Q: The target is a DUF6924 domain-containing protein from Penicillium.

Target sequence: MDDEVLYPLVCLQFIPHYILTHIIVTAYRRSFFSPHYLYVLEDDDNIEGDATSALNTHYEYDTSTFHGKTIDDIICLFRERVTGKKVAMNVFYIADDQTIRDHSLLLVQVQPKEKVKSFLSVRLACEFVNLMARSISYHEGSIQDIQNEVDDDGVYRGGRKDPYTYCGIRTLYLDKQDALE

Starting minibinder: MMTFKTLNEIRQKLADMVDAYEEELIEMAERGEITKKEAREKLQEFIKEKKKIAEKAIEIYKKDNQ

Predicted complex (target, then binder):
């Protein structure tokens, strides 16, 4: 448990506490079978704590250091920091102006310095954010795969549903051969 | 052949099932058919079952994408 990698959530502007709480509660609830992987990054953080708690609804995060920065600024900041292996610095989330409007987060994957483009990104509805960074970090999917399934507004909300997937879930869920033949 | 898309759809459907069951349990508790404690216990057992399904789906995905 103590060796689980956490994924930073960086606020590039002030995000009201109730919005951050909603994001964290929703992300953890919608991934009930998984550990909590989110880490809201604060000013002068030693990055020694556990994953951000959904139960700490009255805690106000101090994120002012990151306000007004660009994603490239954050990438540079992370490259300058020497951190333990507990928090990933190459796959992380951004909360920004759009987060205030729709509670979505931008998933960022840093590219090697040799690349022309510094990072790849895709915006996720909050119910997906506990697991998606981990999936990308472990090469269990790609940002391009997610980008192909975003809604018209650029936010991934689960993509197009496959009717066969529903039938397969009933088979797995019931552990019986009474799938919807 | 388990794809990343299919794995995520399975995860989403399992979460939908849990949300729907929780809503049903809350309504039953409000009607007095079960206590709030019983509702919580039933929900936790349901979640435990769904967690097993999700773990199996992850195993199938990893096997198919070695």
């Amino acid at each position: 448990m103590d060796d689980e990698v956490l994924y930073p959530l960086v606020c590039l502007q002030f995000i009201p506490h109730y919005i951050l709480t909603h994001i964290i509660v929703t992300a953890y609830r919608r991934s009930f079978f998984s550990p909590h992987y989110l880490y809201v990054l604060e000013d002068d953080d030693n990055i020694e704590g556990d994953a951000t708690s959904a139960l700490n609804t009255h805690y106000e995060y101090d994120t002012s250091t990151f306000h007004g920065k660009t994603i490239d600024d954050i990438i540079c900041l992370f490259r300058e920091r020497v951190t333990g292996k507990k928090v990933a610095m190459n796959v992380f989330y951004i909360a920004d102006d759009q987060t205030i409007r729709d509670h979505s987060l931008l998933l960022v994957q840093v590219q090697p310095k040799e690349k022309v483009k510094s990072f790849l990104s895709v915006r996720l509805a909050c119910e997906f954010v506990n697991l998606m960074a981990r999936s990308i970090s472990y090469h269990e999917g790609s940002i391009q795969d997610i980008q192909n399934e975003v809604d018209d507004d650029g936010v991934y909300r689960g993509g197009r549903k496959d009717p066969y997937t529903y039938c397969g879930i009933r088979t797995l869920y019931l552990d019986k051969q009474d799938a919807l033949e | 052949m388990m794809t990343f898309k299919t794995l995520n759809e399975i995860r989403q459907k399992l979460a939908d099932m849990v949300d729907a069951y929780e809503e049903e349990l809350i309504e039953m508790a409000e009607r007095g058919e079960i206590t709030k404690k019983e509702a919580r216990e039933k929900l936790q057992e349901f979640i435990k079952e769904k967690k097993k399904i999700a773990e199996k789906a992850i195993e199938i995905y990893k096997k198919d994408n070695q």

A: The structures and binding outcomes discussed here are all computed predictions, with no experimental measurements behind them.

Q: What does M17W, in helix 1 of the binder, do?

A: It is predicted to be deleterious, so the starting design remains the baseline, the best design so far. Tryptophan is bulkier and more rigid than methionine, but neither design can be placed reliably on the target, so no contact explains the decrease.

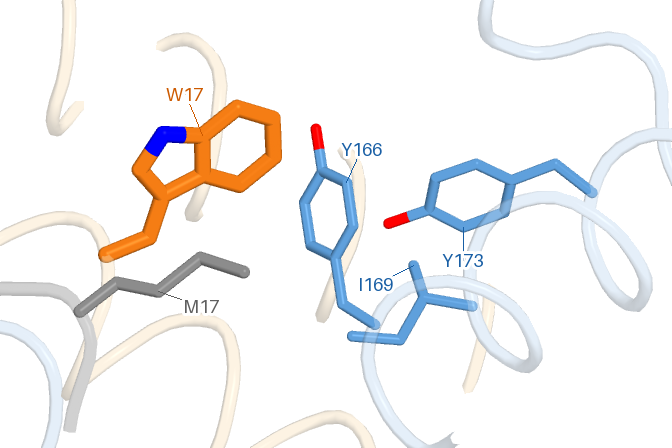
The binder's M17W substitution is shown with target Y166, I169 and Y173, with the old side chain in gray, the new one in orange and target residues in blue. These views use one predicted model apiece and draw its polar contacts as dashes; the description keeps to bonds found in a majority of the models.

Q: What about I58S, in helix 2?

A: Predicted affinity is about the same, and the baseline keeps I58. A branched hydrophobic side chain becomes a small polar one, and the binder's position on the target is uncertain with either.

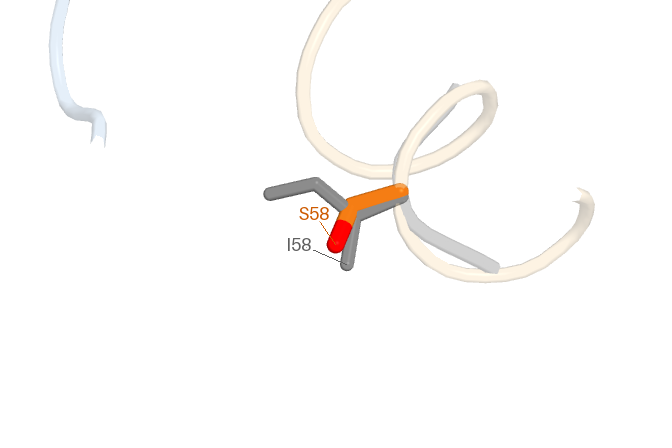
I58S is shown with the old binder laid onto the new pose and no target residue close enough to draw.

Q: How does a variant with A15Q and D16Y in helix 1, plus K51H in helix 2, fare?

A: Predicted affinity decreases, and none of the three is kept. They add bulk to helix 1, remove an acid and replace a lysine with a mostly uncharged ring. With no dependable pose and three simultaneous substitutions, the loss cannot be assigned to any one.

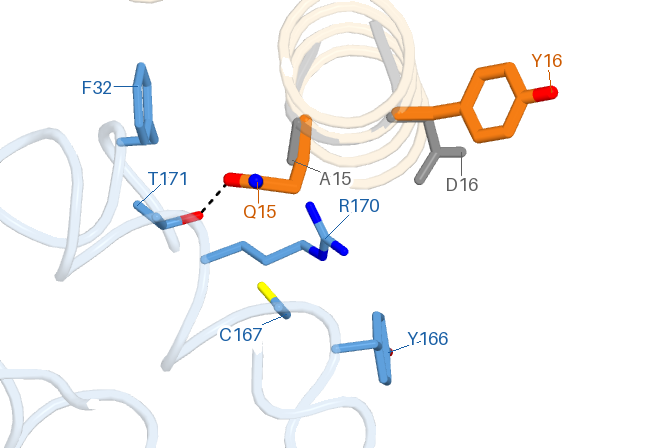
A15Q and D16Y are shown with target F32, Y166, C167, R170 and T171, with the old binder laid onto the new pose.

Q: And A54M, in helix 2?

A: That is predicted to be neutral. The baseline offers no trustworthy contacts for A54, whereas the variant's M54 rests against target F32 and F33. Methionine suits aromatic neighbors, but this contact brings no clear advantage, so alanine stays.

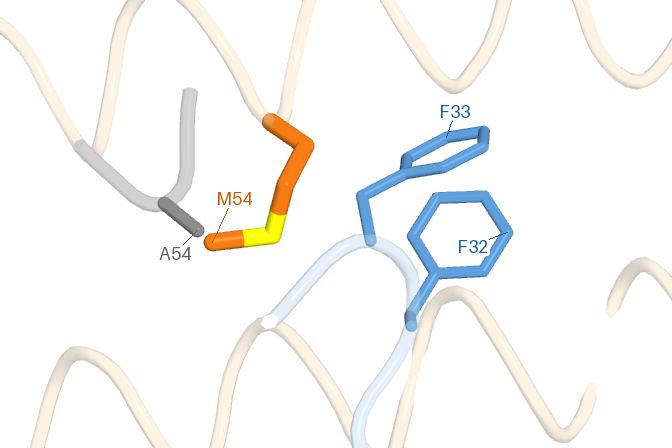
A54M is shown beside target F32 and F33.

Q: What happens with E22N, in helix 1?

A: Predicted affinity is essentially unchanged, and E22 is retained. The side chain gets shorter and loses its negative charge. Neither design has a well-defined placement, so this says little about what the position could do in a settled interface.

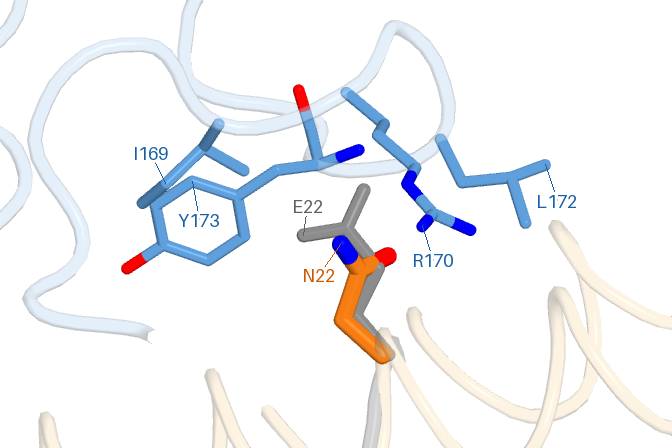
E22N is shown with target I169, R170, L172 and Y173, with the old binder superimposed on the new pose.

Q: What is the effect of Q12S, on the same helix?

A: The substitution is predicted to be deleterious and is dropped. Serine is still polar but has less reach and surface than glutamine. The poses are again too uncertain to show whether that is the cause.

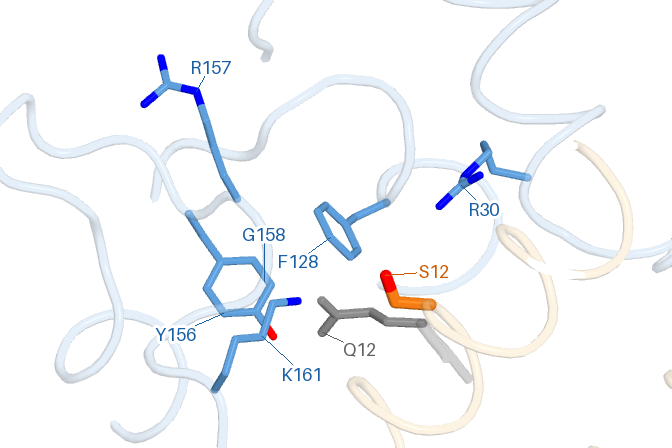
Q12S is shown with target R30, F128, Y156, R157, G158 and K161.

Q: How about D19E, also in helix 1?

A: Predicted affinity increases, and this variant becomes the baseline. With D19 the binder has no reliable placement, while E19 lies against target R30 and forms a salt bridge with it. Both acids carry the same charge, so the likely difference is glutamate's extra methylene, which may let the carboxylate reach the arginine comfortably.

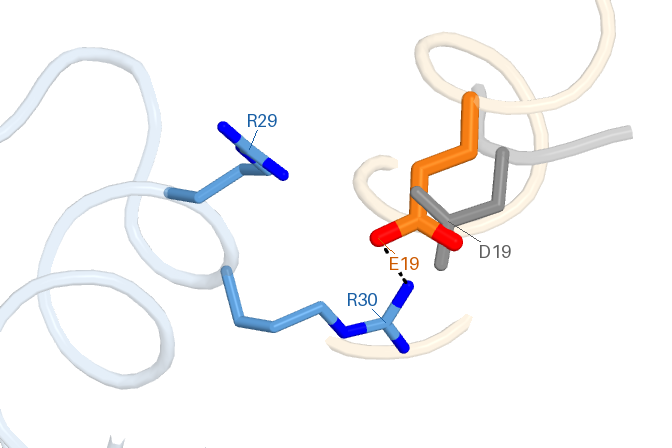
D19E is shown beside target R29 and R30.

Q: With E19 in place, what does I26V do in helix 1?

A: It is predicted to be deleterious, so isoleucine stays. Binder I26 makes no consistent contact with the target in this baseline, yet shortening it by one carbon leaves the pose uncertain. The contacts do not account for this result.

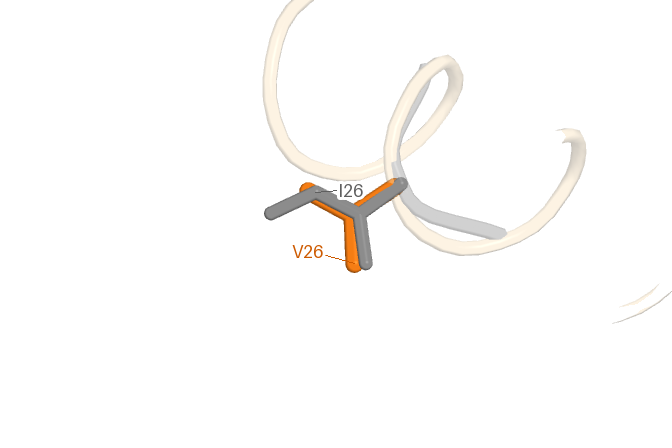
I26V is shown with the variant laid onto the earlier design's pose and no target residue near enough to draw.

Q: What about A15S, in the middle of helix 1?

A: Predicted affinity decreases sharply, and the baseline keeps A15. That alanine nestles against target R30 and F32, and with serine the binder no longer has a dependable pose. A plausible reading is that a small nonpolar group fits here, whereas a hydroxyl would be partly buried without a partner. Serine is also less favorable in a helix.

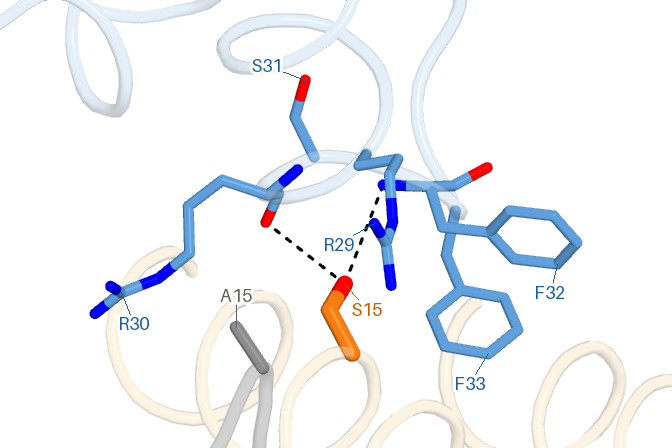
A15S is shown with target R29, R30, S31, F32 and F33.

Q: And V18G, about one turn farther along?

A: This is predicted to be strongly deleterious and is not carried forward. Binder V18 sits against the ring of target F32, while the glycine variant cannot be placed with confidence. Glycine removes the hydrophobic side chain and makes the helix more flexible, and either effect could contribute.

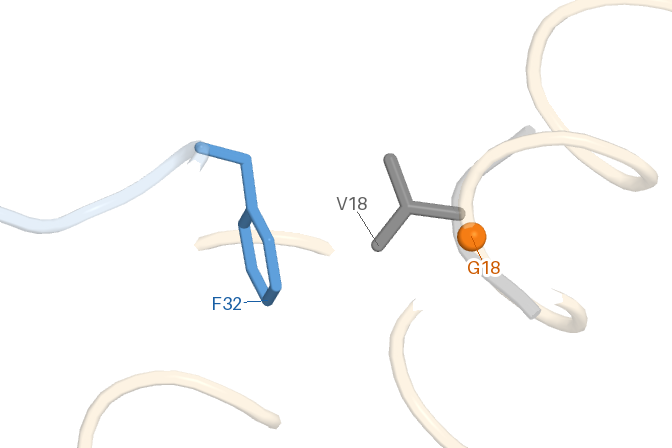
V18G is shown beside target F32, with the variant laid onto the earlier design's pose.

Q: What does N8V do, nearer the start of helix 1?

A: Predicted affinity increases greatly, making this the new baseline. Binder N8 only grazes target M132 and Y156, whereas V8 packs against target F128. That aromatic and sulfur-containing patch probably prefers a nonpolar side chain to an amide.

The binder also shifts. Its D16 gains a salt bridge to target R160, and its E19 gains packing with target R29 and a hydrogen bond to target Y164. Hydrogen bonds from binder K5 to the backbone of target R160, and from binder R11 to target S135, are lost. The benefit may therefore reflect the whole rearrangement as well as the valine's own contact.

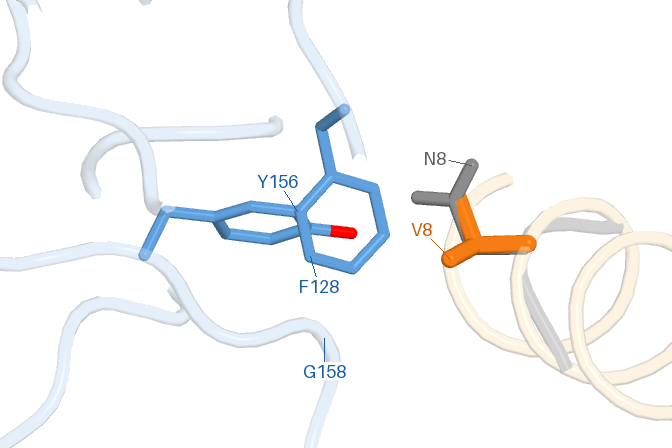
N8V is shown with target F128, Y156 and G158, with the old binder laid onto the new pose.

Q: How do K5N, A15T and E19D, all in helix 1, fare together?

A: There is a large decrease in predicted affinity, and the baseline stands. The pose shifts, and where binder K5 only brushes target E149, N5 contacts target G159 and hydrogen-bonds to the backbone of target R160. Binder T15 touches target R30, as alanine does. Binder D19 keeps the salt bridges to target R29 and R30, but loses glutamate's packing against them and target Y164, along with the hydrogen bond to that tyrosine.

Elsewhere, binder E9 and V18 gain contacts with target K161 and F33, respectively. Binder D16 loses its salt bridge to target R160, and binder E22 stops packing against target T171. The shorter acid is a reasonable suspect given the D19E result, and threonine may share serine's drawback at position 15, but this variant isolates neither.

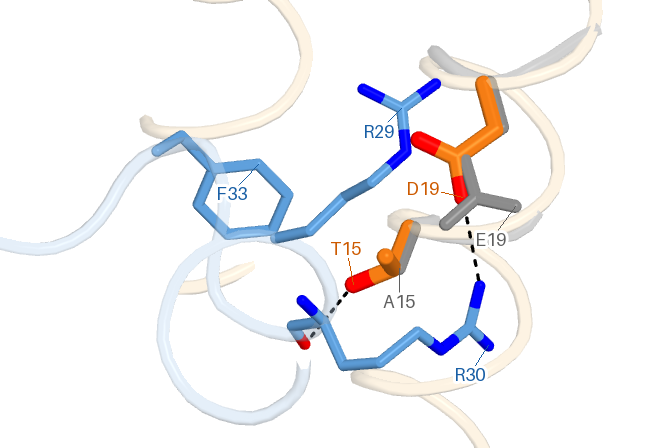
E19D and A15T are shown with target R29, R30 and F33, with the old binder superimposed on the new pose.

Q: What about V8M and Q12M in helix 1, with A54R in helix 2?

A: The combination is predicted to be beneficial, and all three enter the baseline. Binder M8 keeps valine's contact with target F128 and also reaches target M132 and Y156. Binder Q12 touches target F128 and makes a backbone hydrogen bond to target R30. M12 lacks that bond but lies against target F128, G158 and R160. At position 54, alanine's contact with target F33 gives way to a hydrogen bond from arginine to target S34.

Binder I58 and Y61 also come against target E140 and G141, respectively, while binder E19 loses its packing against target R30. The long, flexible methionines may cover the patch around target F128 more fully, though the gain can only be credited to the set.

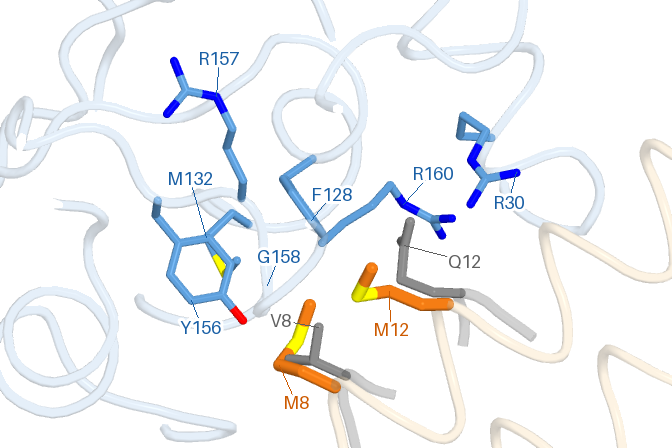
Q12M and V8M are shown with target R30, F128, M132, Y156, R157, G158 and R160.

Q: What happens with L25F, in helix 1?

A: It is predicted to be neutral, so leucine remains. Binder L25 just skims target L172, and F25 finds no lasting partner. Binder M8 also loses contact with target Y156. Position 25 seems to lie at the margin of the interface, where a larger hydrophobic group adds little.

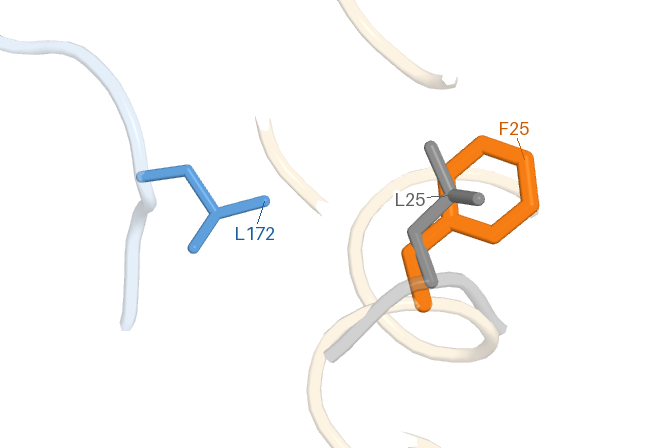
L25F is shown beside target L172.

Q: And F4Y, V18W and E22F together, along helix 1?

A: Predicted affinity decreases steeply, and none is kept. In the baseline, binder F4 fits against target M132, G141, D145 and I146, and binder V18 against target F32. Binder E22 forms a salt bridge with target R29, packs against target T171 and L172, and hydrogen-bonds to T171 and the backbone of L172.

The variant has no reliable pose. Tyrosine's hydroxyl may be hard to accommodate, tryptophan may crowd target F32, and phenylalanine cannot make glutamate's polar bonds. Their separate effects are unknown.

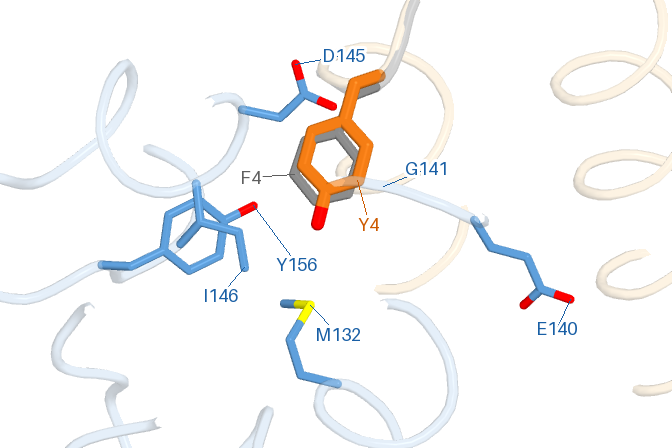
F4Y is shown with target M132, E140, G141, D145, I146 and Y156, with the variant laid onto the earlier design's pose.

Q: Which design is best overall?

A: It is the one carrying N8M, Q12M, D19E and A54R relative to the start. Its predicted affinity is far higher than the starting design's, and its interface is modelled with confidence.

Final sequence: MMTFKTLMEIRMKLADMVEAYEEELIEMAERGEITKKEAREKLQEFIKEKKKIREKAIEIYKKDNQ

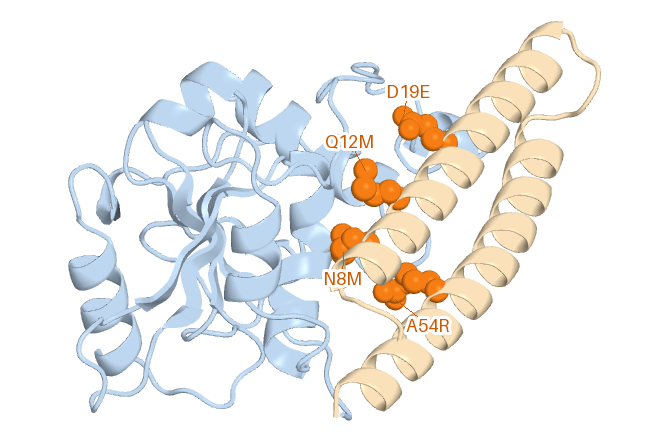
The whole final complex is shown with the target in pale blue, the binder in pale orange and the side chains that differ from the start as orange spheres.

Q: What does this target want from a binder?

A: The predictions favor a helix 1 face that is hydrophobic at one end and acidic farther along. Binder F4, M8 and M12 cover the target surface around F128, M132, I146 and Y156, with the clearest evidence for a nonpolar residue at position 8. In the middle, a small alanine at 15 and a compact valine at 18 suit target R30 and F32.

The binder's acids meet the target's arginines: D16 pairs with R30 and R160, E19 with R29 and R30, E22 with R29, and E30 with R170. Length appears to matter as well as charge, since position 19 favors glutamate over aspartate.

Other modelled contacts extend the interface, though their individual contributions are less certain. Binder I26, A39, R40 and L43 gather around target L172, and R40 also forms a salt bridge with target D178. Binder I47 meets target F32 and F33, and binder R54 hydrogen-bonds to target S34. Binder I58, Y61 and K62 lie against target E140.

The predictions argue against serine at 15, glycine at 18, and shortening the side chains at 12, 19 or 26. They also disfavor introducing F4Y, V18W and E22F together, and show no gain from phenylalanine at 25.